The starting design is a helical minibinder of 73 residues that lays its first and third helices against a nucleotidyltransferase domain-containing protein from Oscillospiraceae.

The target sequence: MKELDFIRDQIVRIADPTRIYLFGSYARGTQRPESDFDICIVARTENKRRLLTELYFLVEAEHPIDFLLYTPEEWEACLADELSFASQLSREGVLLYG

The starting binder: SEKKKKKIRSKIKELKKALQKKFKEYMESKEVKKKLKGASDEEKEEFVNDAKEDMVEVFKAKQKEIIKEILSQ

Co-folded model of the target and the binder:
């Protein structure tokens, strides 16, 4: 999907992530035309709140986006628990980058 | 349609500019200066982060309204 490629490339420039996943309705194929893109980003940052604000304002898109952000350390810690949301996302999400 | 997509992109850019301008004016207001008088650097940073998050929530709500309205045309 061309828009998702464009969104991915912008996130890479802004956040230098290790991984990007698409999840939610667009990943399941249950979306409506106005549905959000649900995007999970794994990226190193010293200030998650600042990075999330930057992502919302710097990323250009034609759909609403909901961002979910993990640091690599948080991501790996969550993956150790197979019942965590991150573990479910790693199995069922669509990998866009990494 | 491509016309609707271009209109959405233009309207969202306008929204972002308007919100950033309002945020700057708010942060420079007498109200905020009074609230932050004597505040530590940490307290000031927390206040700025809270205000930015509030602006993001306004952005998300208005963005959804704009997209829904344009797609309904």

Helix 3 provides most of the interface. Its acidic Glu46, Asp50 and Glu53 form salt bridges with the target's Arg49, its middle covers a helical patch made of the target's Thr53, Tyr56 and Phe57, and its far end reaches the target loop around Pro64. Helix 1 runs alongside, meeting the target's Phe57 and Glu62. All structures and outcomes here are predictions, with no binding measurements behind them. Each variant is built on the best design so far, the baseline, and compared with it.

The first variant, Leu19Ile+Glu46Ala, is predicted to be severely damaging. In the baseline, Leu19 on helix 1 just grazes the target's Phe57, while Glu46 on helix 3 pairs with the target's Arg49. Alanine removes that charge, and isoleucine branches closer to the backbone, which helices accommodate less readily. The variant cannot be placed reliably on the target, and either swap could be responsible.

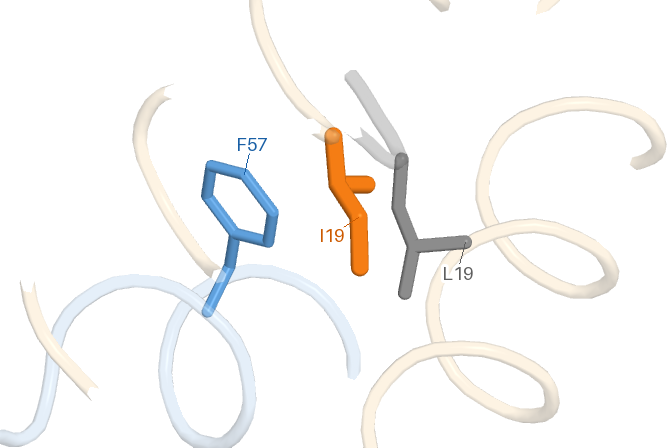
Leu19Ile beside the target's Phe57, with the old side chain in gray, the new one in orange and the target residue in blue. Here and below, any dashes link polar atoms that lie close in one sampled model; the text goes by what most predictions agree on, which may be fewer bonds.

Lys16Leu+Asp50Tyr is also expected to hurt badly. Lys16 on helix 1 lies against the target's Phe57 and hydrogen bonds to the backbone of that residue and Val59, bonds a leucine side chain cannot make. Tyrosine meanwhile puts a bulky neutral ring where the binder's Asp50 pairs with the target's Arg49. With polar links removed from both helices, no dependable binding arrangement emerges.

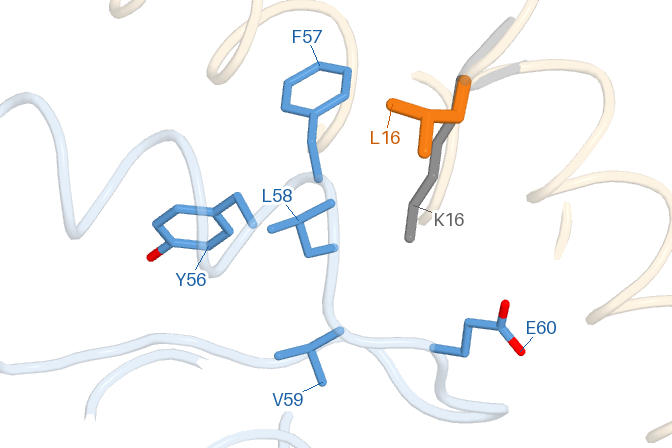
Lys16Leu, with the variant overlaid on the earlier design's pose, near target residues Tyr56 to Glu60.

Lys5Asn+Glu53Phe is predicted to be damaging, though less drastically. The binder's Lys5 rests against Glu62 in a target loop, and asparagine is shorter and uncharged. On helix 3, phenylalanine cannot reproduce the salt bridge from Glu53 to the target's Arg49. Lost charge complementarity is a plausible cause, but the variant's position is too uncertain to show new contacts.

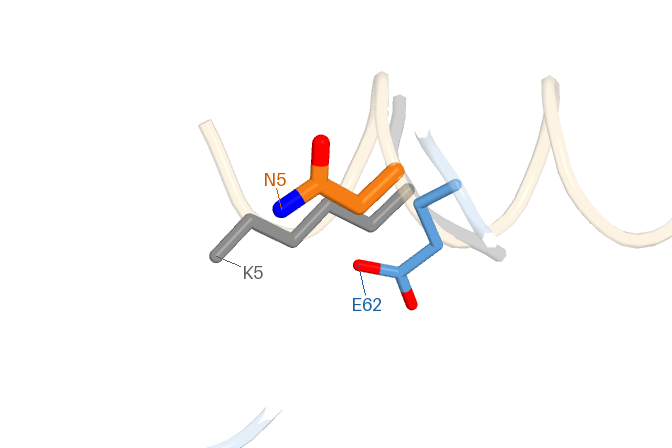
Lys5Asn next to the target's Glu62.

For Arg9Lys+Gln63Lys, the prediction is heavy damage. Arg9 on helix 1 lies along the target's Glu62 and forms a salt bridge with it, while Gln63 on helix 3 touches the target's Pro64. The first swap keeps the charge but gives up arginine's broad guanidinium group, and the second adds a charge to an already lysine-rich stretch. The variant has no well-defined placement, and the two effects cannot be separated.

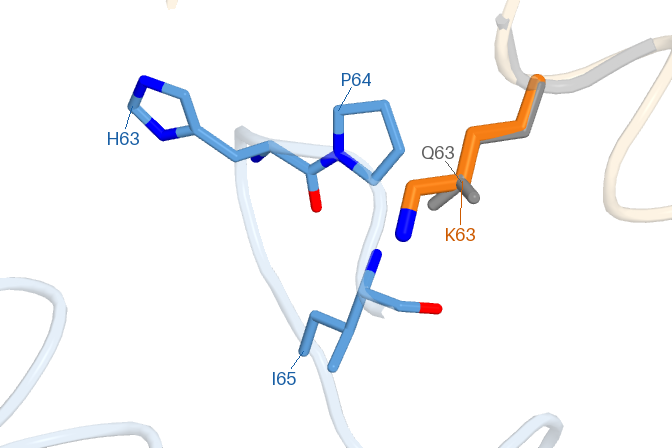
Gln63Lys, superimposed on the earlier design's pose, with the target's His63, Pro64 and Ile65.

Asn49Asp, alone on helix 3, is expected to help. The asparagine sits against the target's Arg49, whereas the aspartate only brushes that residue and the nearby Asn47. The binder's Glu53, however, now nestles against the same arginine. Since the direct contact is lighter, the benefit is probably electrostatic, with a negative side chain of nearly the same size facing the target's Arg49 and Arg50. This variant becomes the baseline.

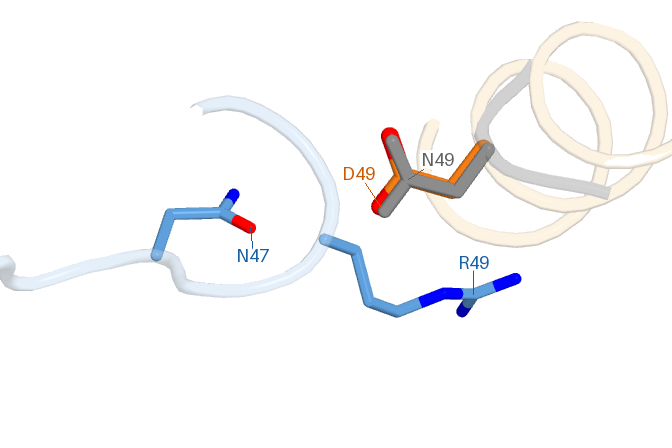
Asn49Asp with the target's Asn47 and Arg49.

Arg9Lys+Asp49Lys is predicted to be very damaging. The binder adopts a different pose, in which neither lysine keeps a consistent contact. Position 9 loses its salt bridge to the target's Glu62, and position 49 its light touch on the target's Asn47 and Arg49. A positive charge facing arginines is a likely liability, although the swap at position 9 may contribute too.

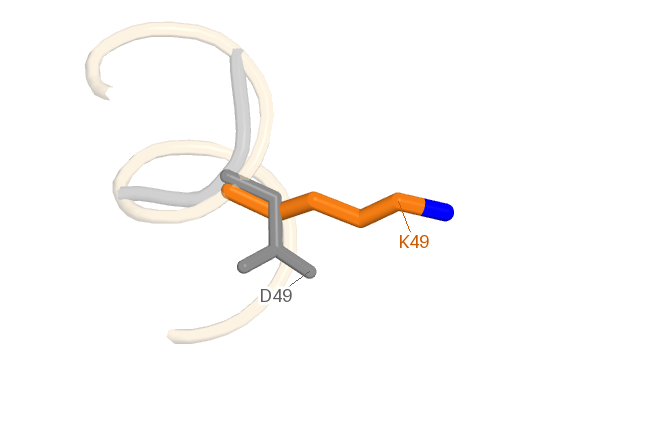
Asp49Lys, with the old binder overlaid on the new pose and no target residue near enough to draw.

Asp49Tyr is expected to hurt. The ring reaches further than aspartate, lying against the target's Arg50, Thr53 and Glu54 and hydrogen bonding to that glutamate. Helix 1 contacts change as well: Lys16 and Gln20 gain bonds to the target backbone and Phe23 meets the target's Phe57, but Lys16 stops resting on that residue, and Lys5 and Ile8 leave the target's Glu62. The new contacts apparently do not repay these losses and the missing negative charge, so Asp49 stays.

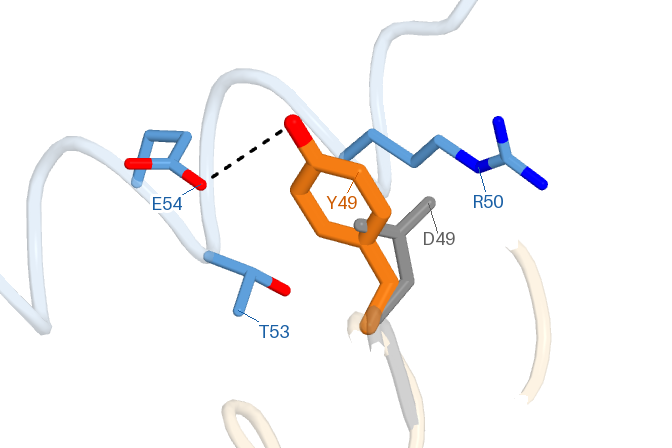
Asp49Tyr, with the old binder overlaid on the new pose, beside the target's Arg50, Thr53 and Glu54.

The single swap Gln63Val is predicted to do serious damage. In the current baseline, this glutamine only skims the target's His63, Pro64 and Ile65, yet with valine the binder has no convincing placement. The contacts do not explain so large an effect, although valine's poor fit to helical backbones may play a part.

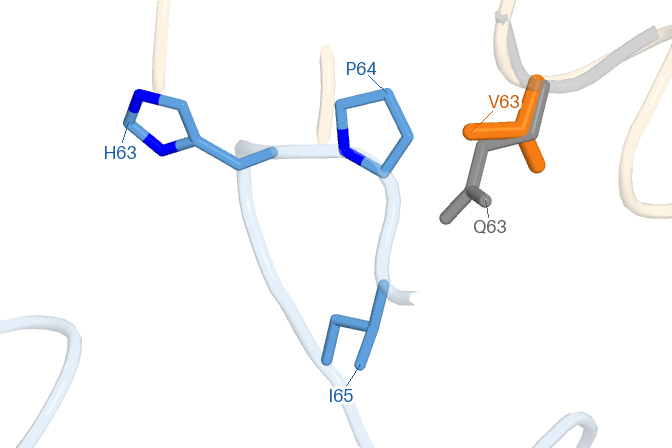
Gln63Val, superimposed on the earlier design's pose, near the target's His63, Pro64 and Ile65.

Lys16Leu, now by itself, is expected to hurt greatly. Leucine could in principle supply a nonpolar surface for the target's Phe57, but it has no amino group to donate hydrogen bonds to the backbone of Phe57 and Val59. This swap is enough to leave the binding arrangement unresolved, which suggests that the lysine anchors helix 1 where the target's helix gives way to a loop.

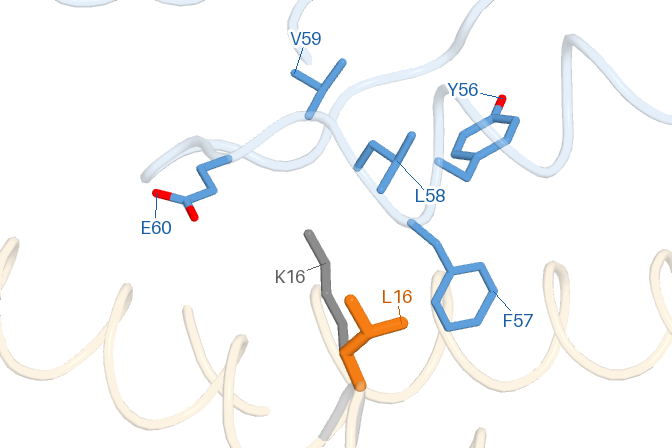
Lys16Leu, laid onto the earlier design's pose, with the target segment from Tyr56 to Glu60.

With Ile8Ala+Asp50Ser, the predicted damage is large. Ile8 on helix 1 rests against the target's Glu62, while the smaller alanine makes no lasting contact. On helix 3, serine reduces the salt bridge with the target's Arg49 to a faint touch. Elsewhere, the binder's Glu53 and Phe59 stop pressing against the target's Arg49 and Phe57 respectively, and its Ile67 trades the target's His63 for Glu34. Trimming both side chains seems to loosen the fit well beyond the swapped sites.

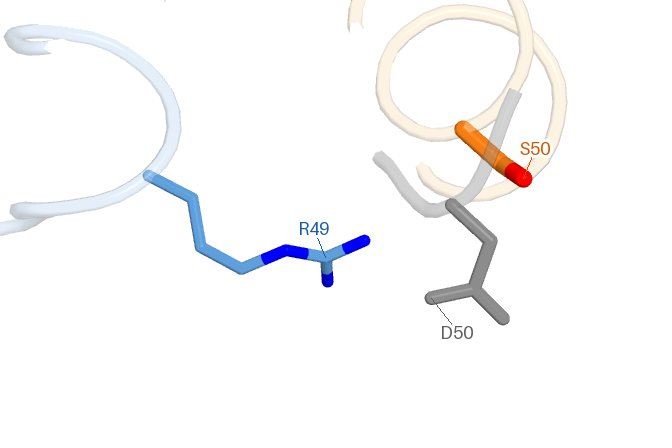
Asp50Ser facing the target's Arg49.

Val56Gln+Ile67His is predicted to be strongly damaging. Both swaps make hydrophobic positions on helix 3 more polar. Val56 sits among the target's Thr53, Tyr56 and Phe57, and Ile67 leans on the target's His63 and Pro64. Burying polar groups there would probably cost hydration without adequate return, but the variant yields no trustworthy complex and neither swap can be singled out.

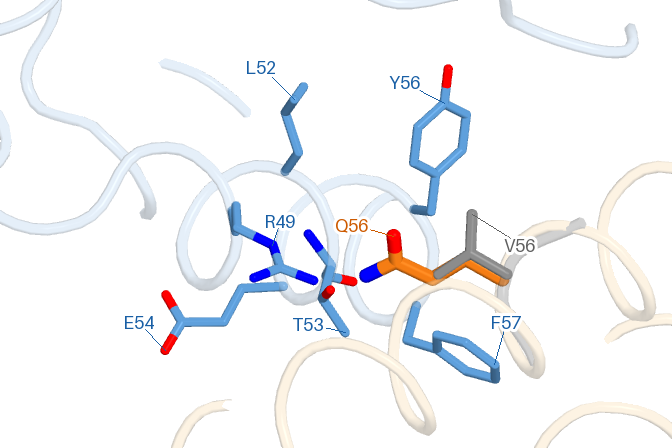
Val56Gln, overlaid on the earlier design's pose, with target residues including Thr53, Tyr56 and Phe57.

Lys16Met+Leu71Phe is expected to hurt severely. Methionine is long and flexible like lysine, but cannot donate its hydrogen bonds to the target backbone. Leu71, near the end of helix 3, has only a glancing contact with the target's Pro33 to lose. The binder settles into another pose, where neither new residue engages the target consistently. This fits a need for the amino group at position 16, though the phenylalanine may share the blame.

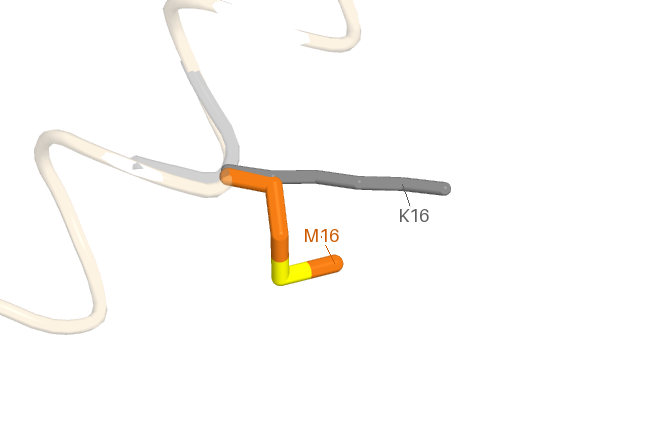
Lys16Met, with the old binder superimposed on the new pose and no target residue close enough to show.

Leu19Glu is predicted to be damaging. The leucine on helix 1 lightly touches the target's Phe57, and glutamate finds no regular partner on the target. A carboxylate is probably a poor neighbor for that nonpolar ring, even where the original contact is slight.

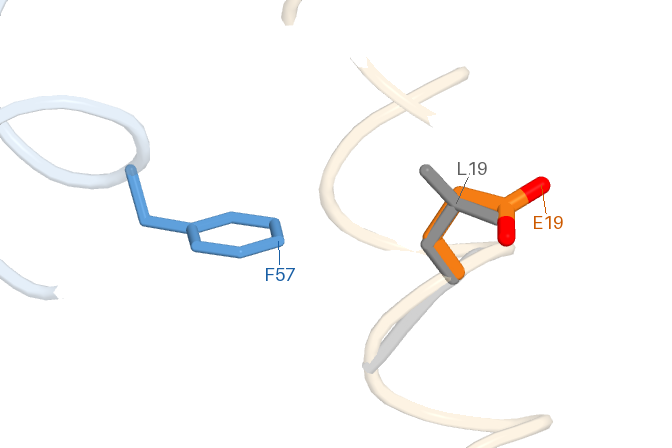
Leu19Glu near the target's Phe57.

Lys52Gly+Phe59Leu, both on helix 3, is predicted to be advantageous. Glycine gives up most of the lysine's contact with the target's Thr53, while leucine lies against both Tyr56 and Phe57 of the target, where phenylalanine meets only Phe57. Helix 1 engages more fully too: Lys13 forms a salt bridge with the target's Glu60, Lys16 adds a hydrogen bond to the backbone of the target's Tyr56, and Leu19 settles onto the target's Phe57. The binder's Glu46 loses its bridge to the target's Arg49. Less bulk may let both helices seat better around the aromatic patch, although neither swap is tested alone. Both join Asp49 in the new baseline.

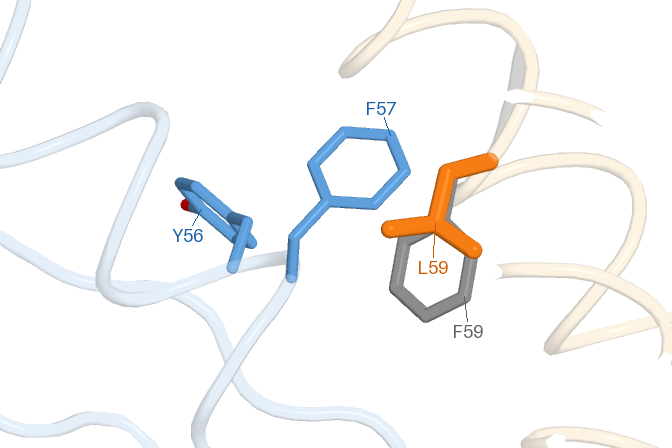
Phe59Leu with the target's Tyr56 and Phe57.

Arg9His is expected to hurt. Histidine still lies against the target's Glu62 and also touches its Ala61, but this shorter, mostly neutral side chain loses the salt bridge. The binder's Lys5 picks up a bridge to that glutamate, apparently without making up for the arginine.

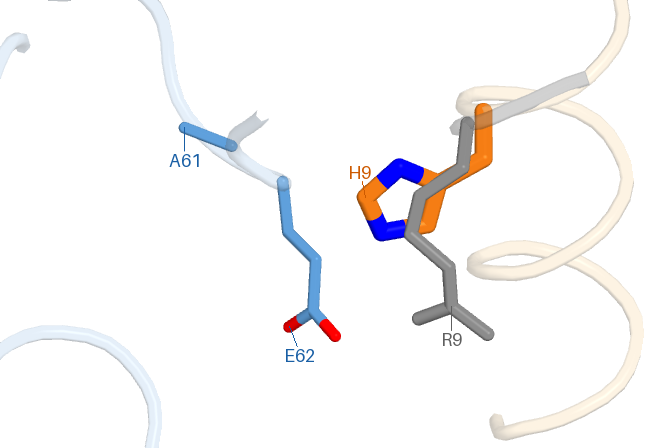
Arg9His beside the target's Ala61 and Glu62.

For Ile8Asp, severe damage is predicted. Isoleucine rests on the target's Glu62, whereas aspartate holds no stable contact, plausibly because it offers less nonpolar surface and the two acids repel. Helix 3 is affected as well: Lys64 lets go of the target's Asp36 and Pro64, and Ile67 of the target's His63. A new hydrogen bond from Lys60 to the target's Tyr56 and a contact from Leu71 to the target's Glu34 do not appear to compensate.

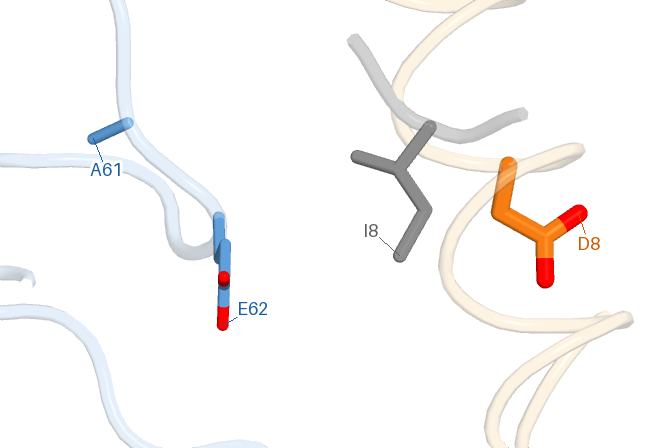
Ile8Asp next to the target's Ala61 and Glu62.

The best design overall is Asn49Asp+Lys52Gly+Phe59Leu, which is predicted to be a large improvement on the start and has a confidently modelled interface.

Its sequence: SEKKKKKIRSKIKELKKALQKKFKEYMESKEVKKKLKGASDEEKEEFVDDAGEDMVEVLKAKQKEIIKEILSQ

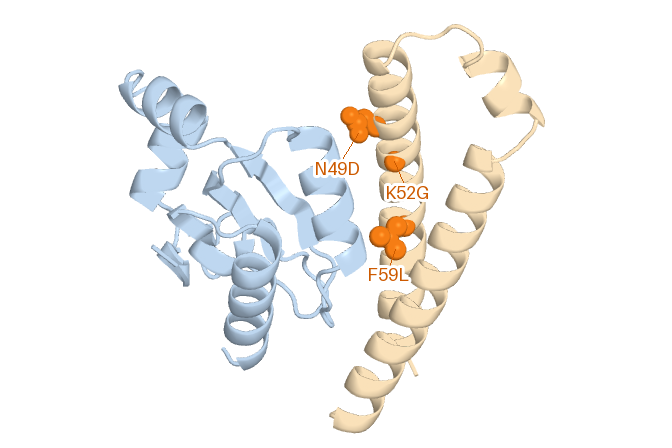
The final complex, with the target in pale blue, the binder in pale orange and the swaps Asn49Asp, Lys52Gly and Phe59Leu as orange spheres.

Against this target, the predictions favor a nonpolar center flanked by matching charges. The binder's Leu19, Met55, Val56 and Leu59 cover the patch around the target's Tyr56 and Phe57, with leucine at 59 and glycine at 52 preferred as a pair over the bulkier originals. Position 16 calls for lysine, whose amino group bonds to the target backbone beside that patch. On one flank, the binder's acidic Asp49, Asp50 and Glu53 face the target's arginines, and in the final model Asp49 bridges to the target's Arg50 and hydrogen bonds to its Asn47. On the other, the binder's Arg9, Lys13, Lys60 and Lys64 pair with the target's Glu62, Glu60, Asp66 and Asp36 respectively, while its Ile8 and Ile67 rest on the target loop from Glu62 to Pro64.

The single swaps argue against acids at binder positions 8 and 19, histidine at 9, leucine at 16, tyrosine at 49 and valine at 63. Less directly, the combined swaps warn against stripping negative charge from the face opposite the target's arginines, or making positions 56 and 67 polar.